# Side-chain swaps in a minibinder against a carboxymuconolactone decarboxylase-like protein

The target is a carboxymuconolactone decarboxylase-like domain-containing protein from Pseudomonadota.

Target sequence: MEDLDHYEAIPEFNRLRNEVLWGDVWKQTELSLRDRSLVTCAILGALGKTSELEYHMGLGIENGLTPDELRGLVVQLAIYSGWPNGVAAAKAGLAIFKADSQKSE

Starting binder sequence: SLEELEERIEELAERIEELAERIGPEGVEAIGGFLLIVIRVTVSELSPNAIEGYAERLERRAGELSPELGELVRELARLRREYARRKREAEAAQ

All structures, and all judgments of whether a swap strengthens, weakens or preserves binding, are computed rather than measured.

## The binder loop and its flanking helices

The first design carries V41→F and is predicted to bind about as strongly as the starting binder, which remains the template (the best design so far, on which each swap is made). In the loop between binder helices 3 and 4, V41 rests against target A95. The larger phenylalanine also reaches target I96 and A99, and binder R57 gains a contact with target Y55. However, target E54 loses its packing with binder L46 and its hydrogen bonds with binder S47. The gains and losses plausibly cancel.

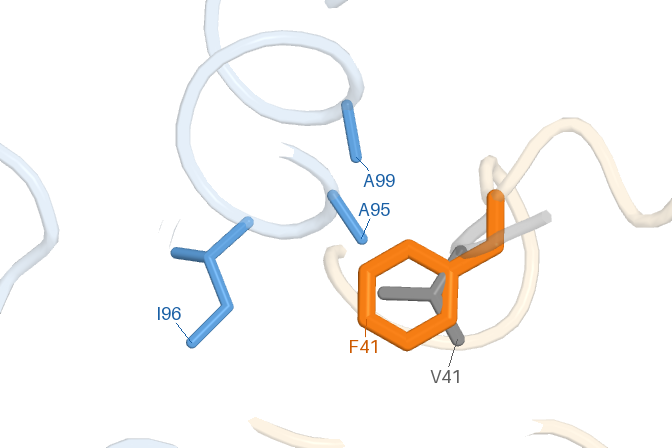
The V41→F swap beside target A95, I96 and A99, with the old side chain in gray, the new one in orange and target residues in blue. These views use one predicted model apiece and draw its polar contacts as dashes; the description keeps to bonds found in a majority of the models.

For R40→A, the predicted change in binding is an increase. On binder helix 3, the arginine lies against target A99, whereas alanine only grazes target A99, Q102 and K103. Elsewhere, binder E17 gains a salt bridge to target K103, and binder Y54 a hydrogen bond to the backbone of target E54. The benefit may come from these adjustments more than from alanine's own contacts. This design becomes the template.

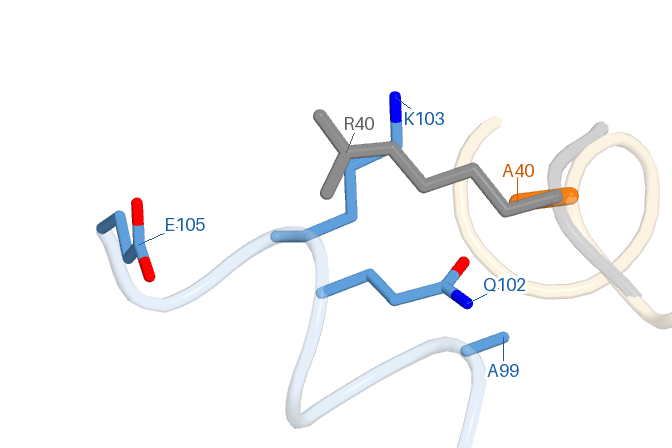
The R40→A swap with target A99, Q102, K103 and E105.

E52→N, in binder helix 4, is predicted to disfavor binding strongly. E52 has no stable contact with the target, yet the asparagine variant cannot be placed on the target with confidence. The contacts do not explain this, although asparagine is generally a poorer helix former than glutamate. The template keeps E52.

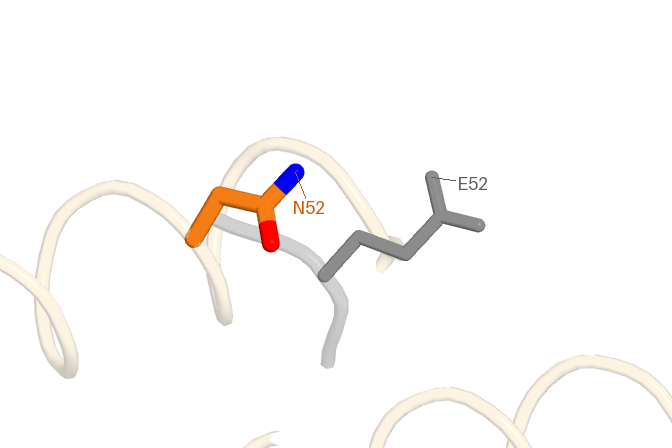
The E52→N variant laid onto the template's pose, with no target residue close enough to be drawn.

Relative to the template, V41→M is expected to bind far worse. Here the loop valine sits against target A95 and I96, and methionine leaves the complex without a reliable model. Size alone is an unlikely cause, since phenylalanine is tolerated in the starting binder. A flexible side chain may support the loop less well, and valine stays.

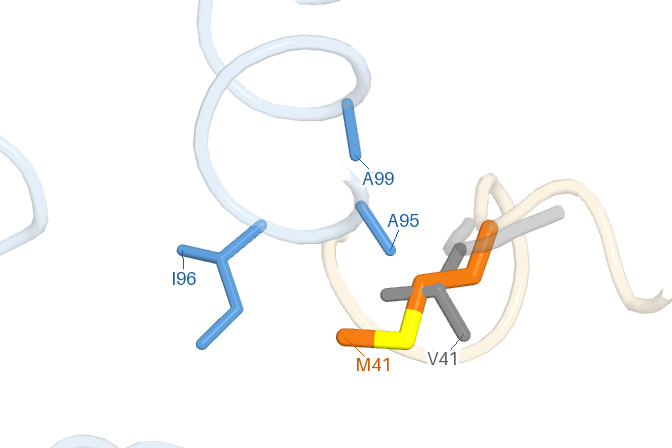
The V41→M swap near target A95, I96 and A99.

For V38→Y, the computed call is better binding. V38, on binder helix 3, makes no lasting contact with the target. Tyrosine spans the gap, packing against target G58 and I61 and hydrogen bonding to the backbone of that glycine. Because glycine has no side chain, it leaves room for a ring to approach the main chain, which may explain the fit.

Binder R57 also gains a hydrogen bond to target Y55, and binder R60 a salt bridge to target E62, while binder L46 loses its packing and binder Y54 its hydrogen bond with target E54. The new template carries A40 and Y38.

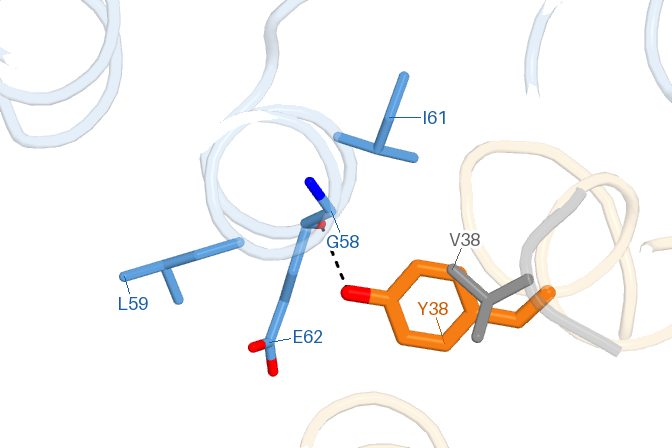
The V38→Y swap with target G58, L59, I61 and E62.

Modelled with the target, the E45→I variant appears to be a much weaker binder. In the binder loop, E45 lies along target K98 and forms a salt bridge with it. Isoleucine cannot pair with the lysine's charge, which may be why no convincing bound arrangement emerges. The swap is not kept.

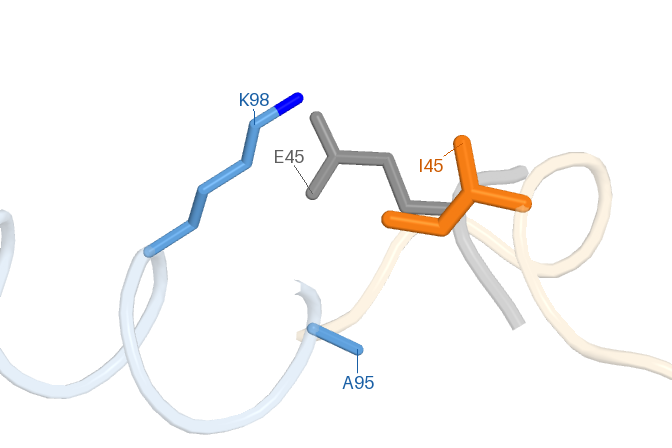
The E45→I swap beside target A95 and K98.

## The contact faces of binder helices 4 and 1

When binding is assessed for Y54→Q, the variant is predicted to bind much less strongly than the template. Y54, on binder helix 4, covers target G58, and with glutamine the binder's placement becomes uncertain. A broad aromatic ring probably suits the flat surface at a glycine better than a flexible polar chain does. Y54 is retained.

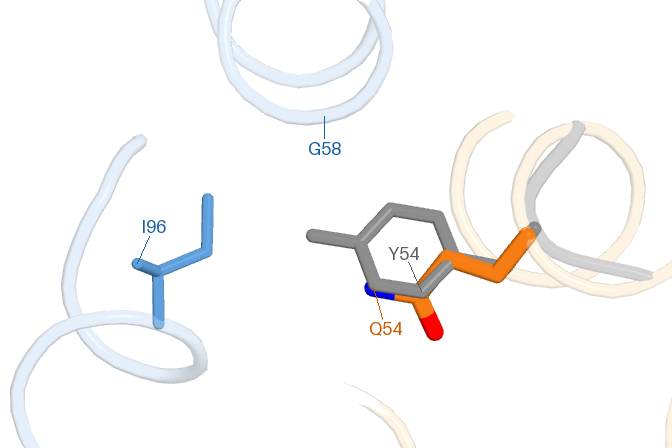
The Y54→Q variant laid onto the template's pose, with target G58 and I96.

The computed effect of R57→D is a large decrease in binding. From binder helix 4, R57 hydrogen bonds to target Y55, packs against target L59 and E62, and forms a salt bridge with that glutamate. The aspartate variant yields no dependable complex and is set aside. Its short side chain would probably lack the reach for these contacts, and it would bring a negative charge toward target E62.

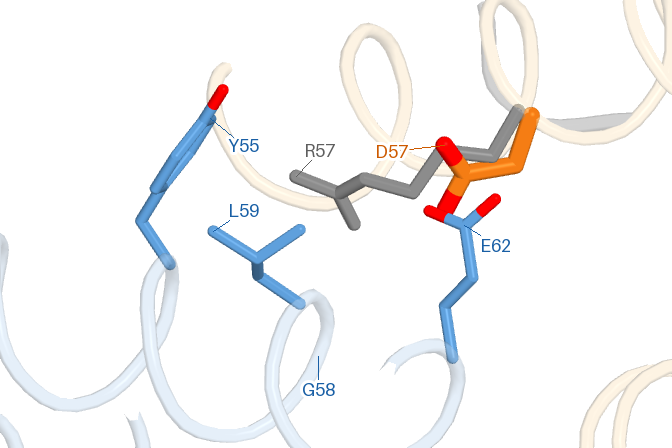
The R57→D variant laid onto the template's pose, with target Y55, G58, L59 and E62.

E17→N, in binder helix 1, strongly disfavors binding in the prediction. E17 forms a salt bridge with target K103 in the template, whereas the variant has no well-defined position on the target. Loss of the charge pair, a less stable helix, or both could be responsible. The template is unchanged.

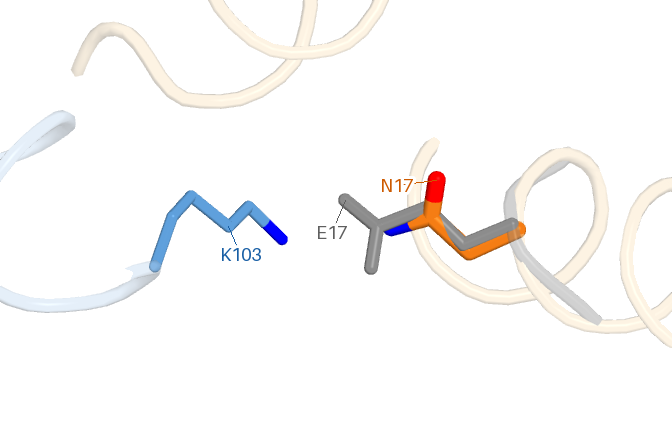
The E17→N variant laid onto the template's pose, with target K103.

Compared with the template, A50→V is predicted to bind far worse. A50, on binder helix 4, tucks against target E54, the residue to which binder S47 hydrogen bonds. The valine variant cannot be modelled on the target with confidence. A branched side chain may crowd this close approach, and alanine is kept.

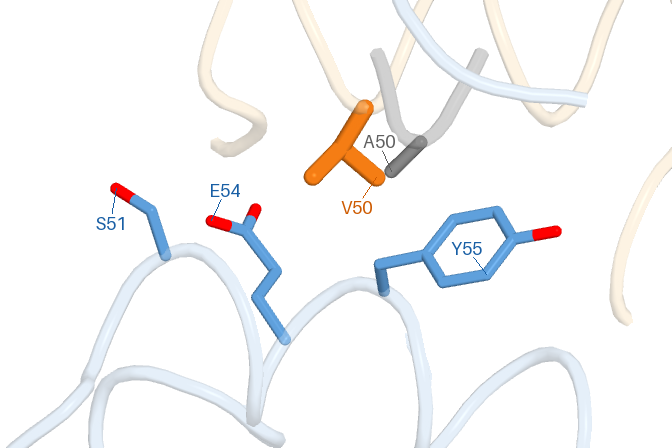
The A50→V swap with target S51, E54 and Y55.

## Binder helices 3 and 4 against the target helices

For A40→R, the computed call is better binding. Alanine contacts only target K103. The restored arginine extends along target A99, Q102 and K103 and hydrogen bonds to the backbone at Q102 and K103. Such chemistry suits the end of a helix, where backbone carbonyls are free to accept hydrogen bonds.

This swap reverses R40→A, yet each is favored in its own template. The only other sequence difference is binder Y38, which may seat helix 3 so that arginine finds more partners. The design, now the starting sequence with V38→Y alone, becomes the template.

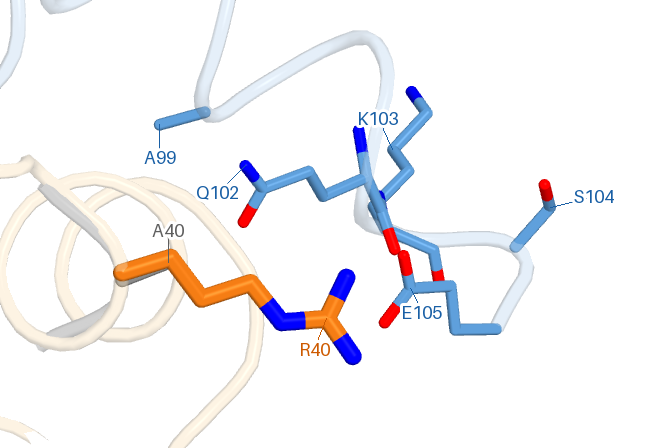
The A40→R swap with target A99, Q102, K103, S104 and E105.

In the modelled complex, the R57→A variant appears to be a far weaker binder. Alanine only brushes target E62, giving up the arginine's salt bridge there, its hydrogen bond to target Y55 and its packing against target L59. Binder Y38 gains packing and a backbone hydrogen bond at target E62, apparently without compensating. Since a neutral replacement also fares poorly, charge repulsion is unlikely to be the whole explanation for R57→D. Arginine stays.

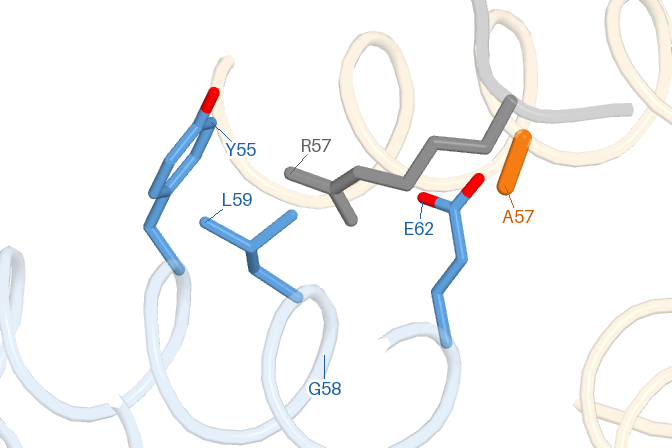
The R57→A swap with target Y55, G58, L59 and E62.

Assessed against the template, the G53→Y design is expected to bind much less strongly. G53, on binder helix 4, makes only glancing contact with target Y55. Tyrosine packs against target Y55, G58 and L59 and hydrogen bonds to target E62. At the same time, binder R57 loses its hydrogen bond to target Y55 and its packing with target L59, and binder I37 parts from target P67. The ring seems to compete for surface that the arginine uses to better effect, and it is not carried forward.

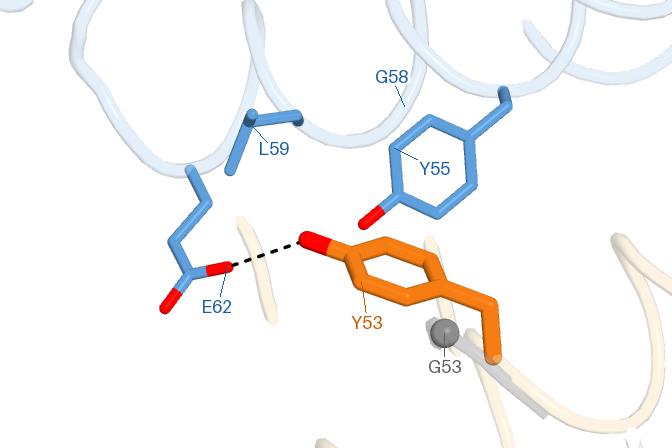
The G53→Y swap with target Y55, G58, L59 and E62.

For F34→W, the predicted change in binding is an increase. On binder helix 3, both aromatic side chains lie against target I61 and E62, so a change of partners does not explain the gain. The larger indole may cover the same patch more completely. W34 joins Y38 in the template.

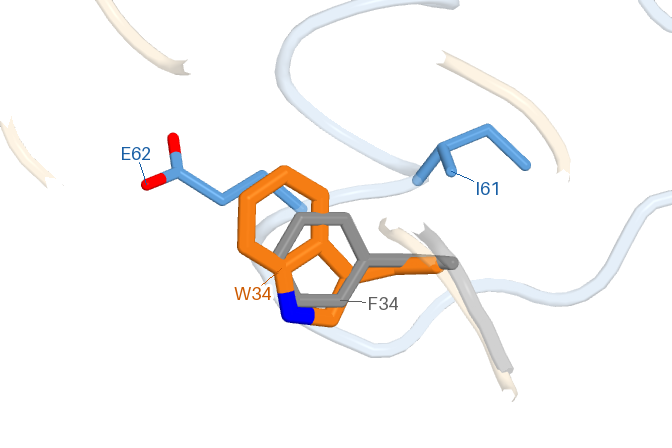
The F34→W swap beside target I61 and E62.

R40→D, on the binding face of helix 3, is predicted to disfavor binding strongly. In this template, R40 runs along target A99, Q102 and K103 and hydrogen bonds to the Q102 backbone. No trustworthy complex is obtained with aspartate. Shortness alone is an unlikely cause, given the earlier result with alanine, but a negative charge may be poorly suited to the carbonyls at the end of the target helix. R40 is retained.

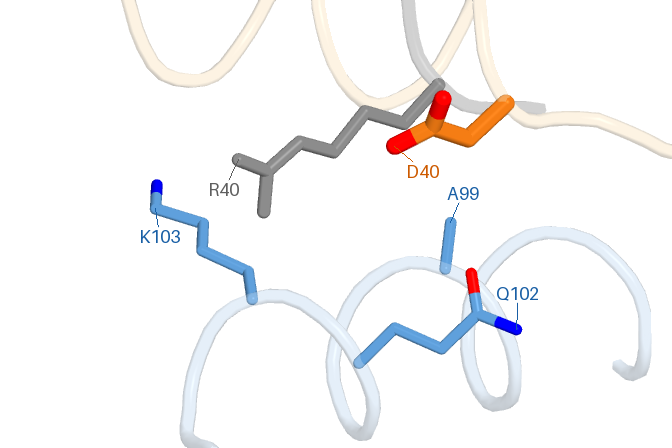
The R40→D swap with target A99, Q102 and K103.

Relative to the template, W34→N is expected to bind far worse. Asparagine still touches target I61 and adds a hydrogen bond to its backbone, but it no longer covers target E62. Binder I37 loses its packing with target I61, binder Y38 its packing with target G58, and binder R57 its hydrogen bond to target Y55. New contacts from binder Y38 to target E62 and from binder E52 to target M1 do not appear to make up the difference. Together with F34→W, this suggests that a broad aromatic surface matters here, and tryptophan stays.

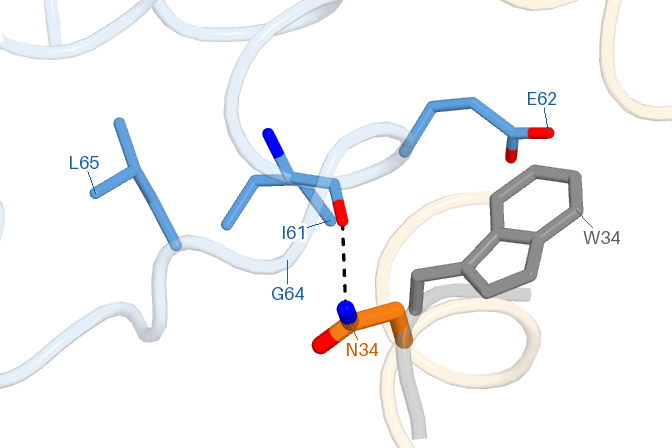
The W34→N swap with target I61, E62, G64 and L65.

## Binder positions facing target K98 and Y55

For E45→Y, the computed call is much worse binding. Tyrosine keeps the loop's packing against target K98 and also reaches target A95, but the salt bridge disappears and binder I37 loses contact with target A99. Both uncharged replacements tried, isoleucine and tyrosine, fare poorly, which points to the charge pair as the glutamate's likely contribution. The template keeps E45.

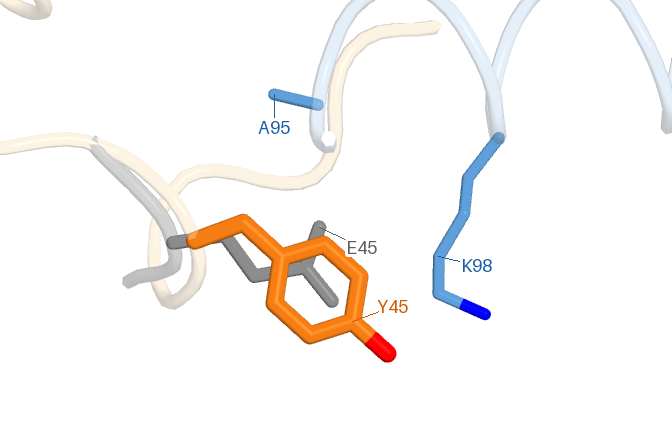
The E45→Y swap beside target A95 and K98.

Modelled on the template that now contains W34, the G53→Y variant again appears to be a far weaker binder. Where glycine just grazes target Y55, tyrosine this time lies against target M1 and Y55. Binder R40 loses its packing and backbone hydrogen bond at target Q102, and binder R57 once more loses target L59. Although the ring finds different partners in the two designs, its bulk seems to disturb established contacts in both. Glycine is kept.

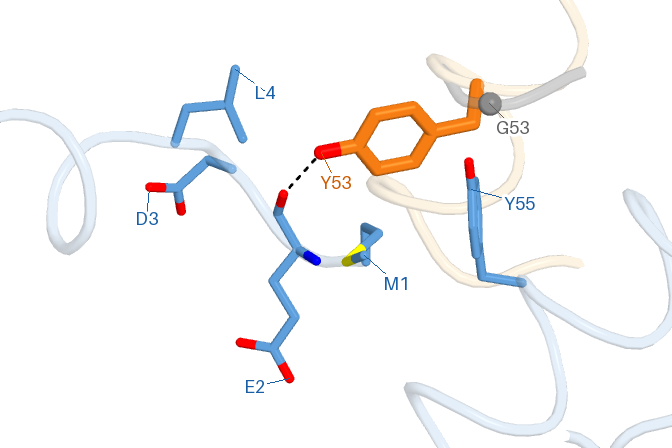
The G53→Y swap with target M1, E2, D3, L4 and Y55.

## The whole interface

The best design overall differs from the start by F34→W and V38→Y, with position 40 back at arginine. It is predicted to bind far better than the starting binder, and its interface is modelled with confidence.

Final binder sequence: SLEELEERIEELAERIEELAERIGPEGVEAIGGWLLIYIRVTVSELSPNAIEGYAERLERRAGELSPELGELVRELARLRREYARRKREAEAAQ

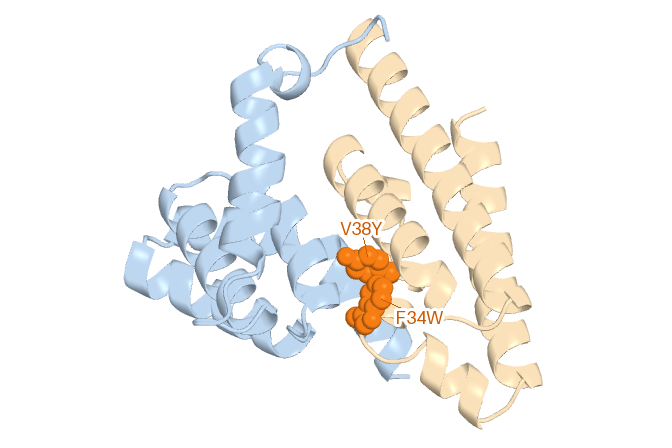
The whole final complex, with the target in pale blue, the binder in pale orange and the side chains that differ from the start, W34 and Y38, as orange spheres.

The predictions favor aromatic side chains over target G58, I61 and E62: tryptophan at binder position 34, and tyrosines at 38 and 54, with Y38 hydrogen bonding to the target backbone. Beside them they favor arginine at binder position 57, which reaches target Y55, L59 and E62. In the final model, binder R60 and R61 supply the salt bridges to target E62, and binder I37 lies among target I61, P67, I96, A99 and D100, although no swap tests those binder positions.

Toward the target's C-terminus, the predictions favor glutamate at binder position 45, opposite target K98, and arginine at 40 once Y38 is present. Valine at binder position 41 suffices against target A95, with no predicted advantage for phenylalanine. Binder positions 50 and 53 are favored small, as alanine and glycine.

The changes to avoid in the binder, according to the predictions, are added bulk at 50 or 53, aspartate at 40, a short side chain at 57, an uncharged residue at 45, methionine at 41, polar amides in place of the rings at 34 and 54, and asparagine in place of the helical glutamates at 17 and 52. A larger side chain is favored where it fills open space or extends an existing contact without displacing the interactions of R57, R40 and E45.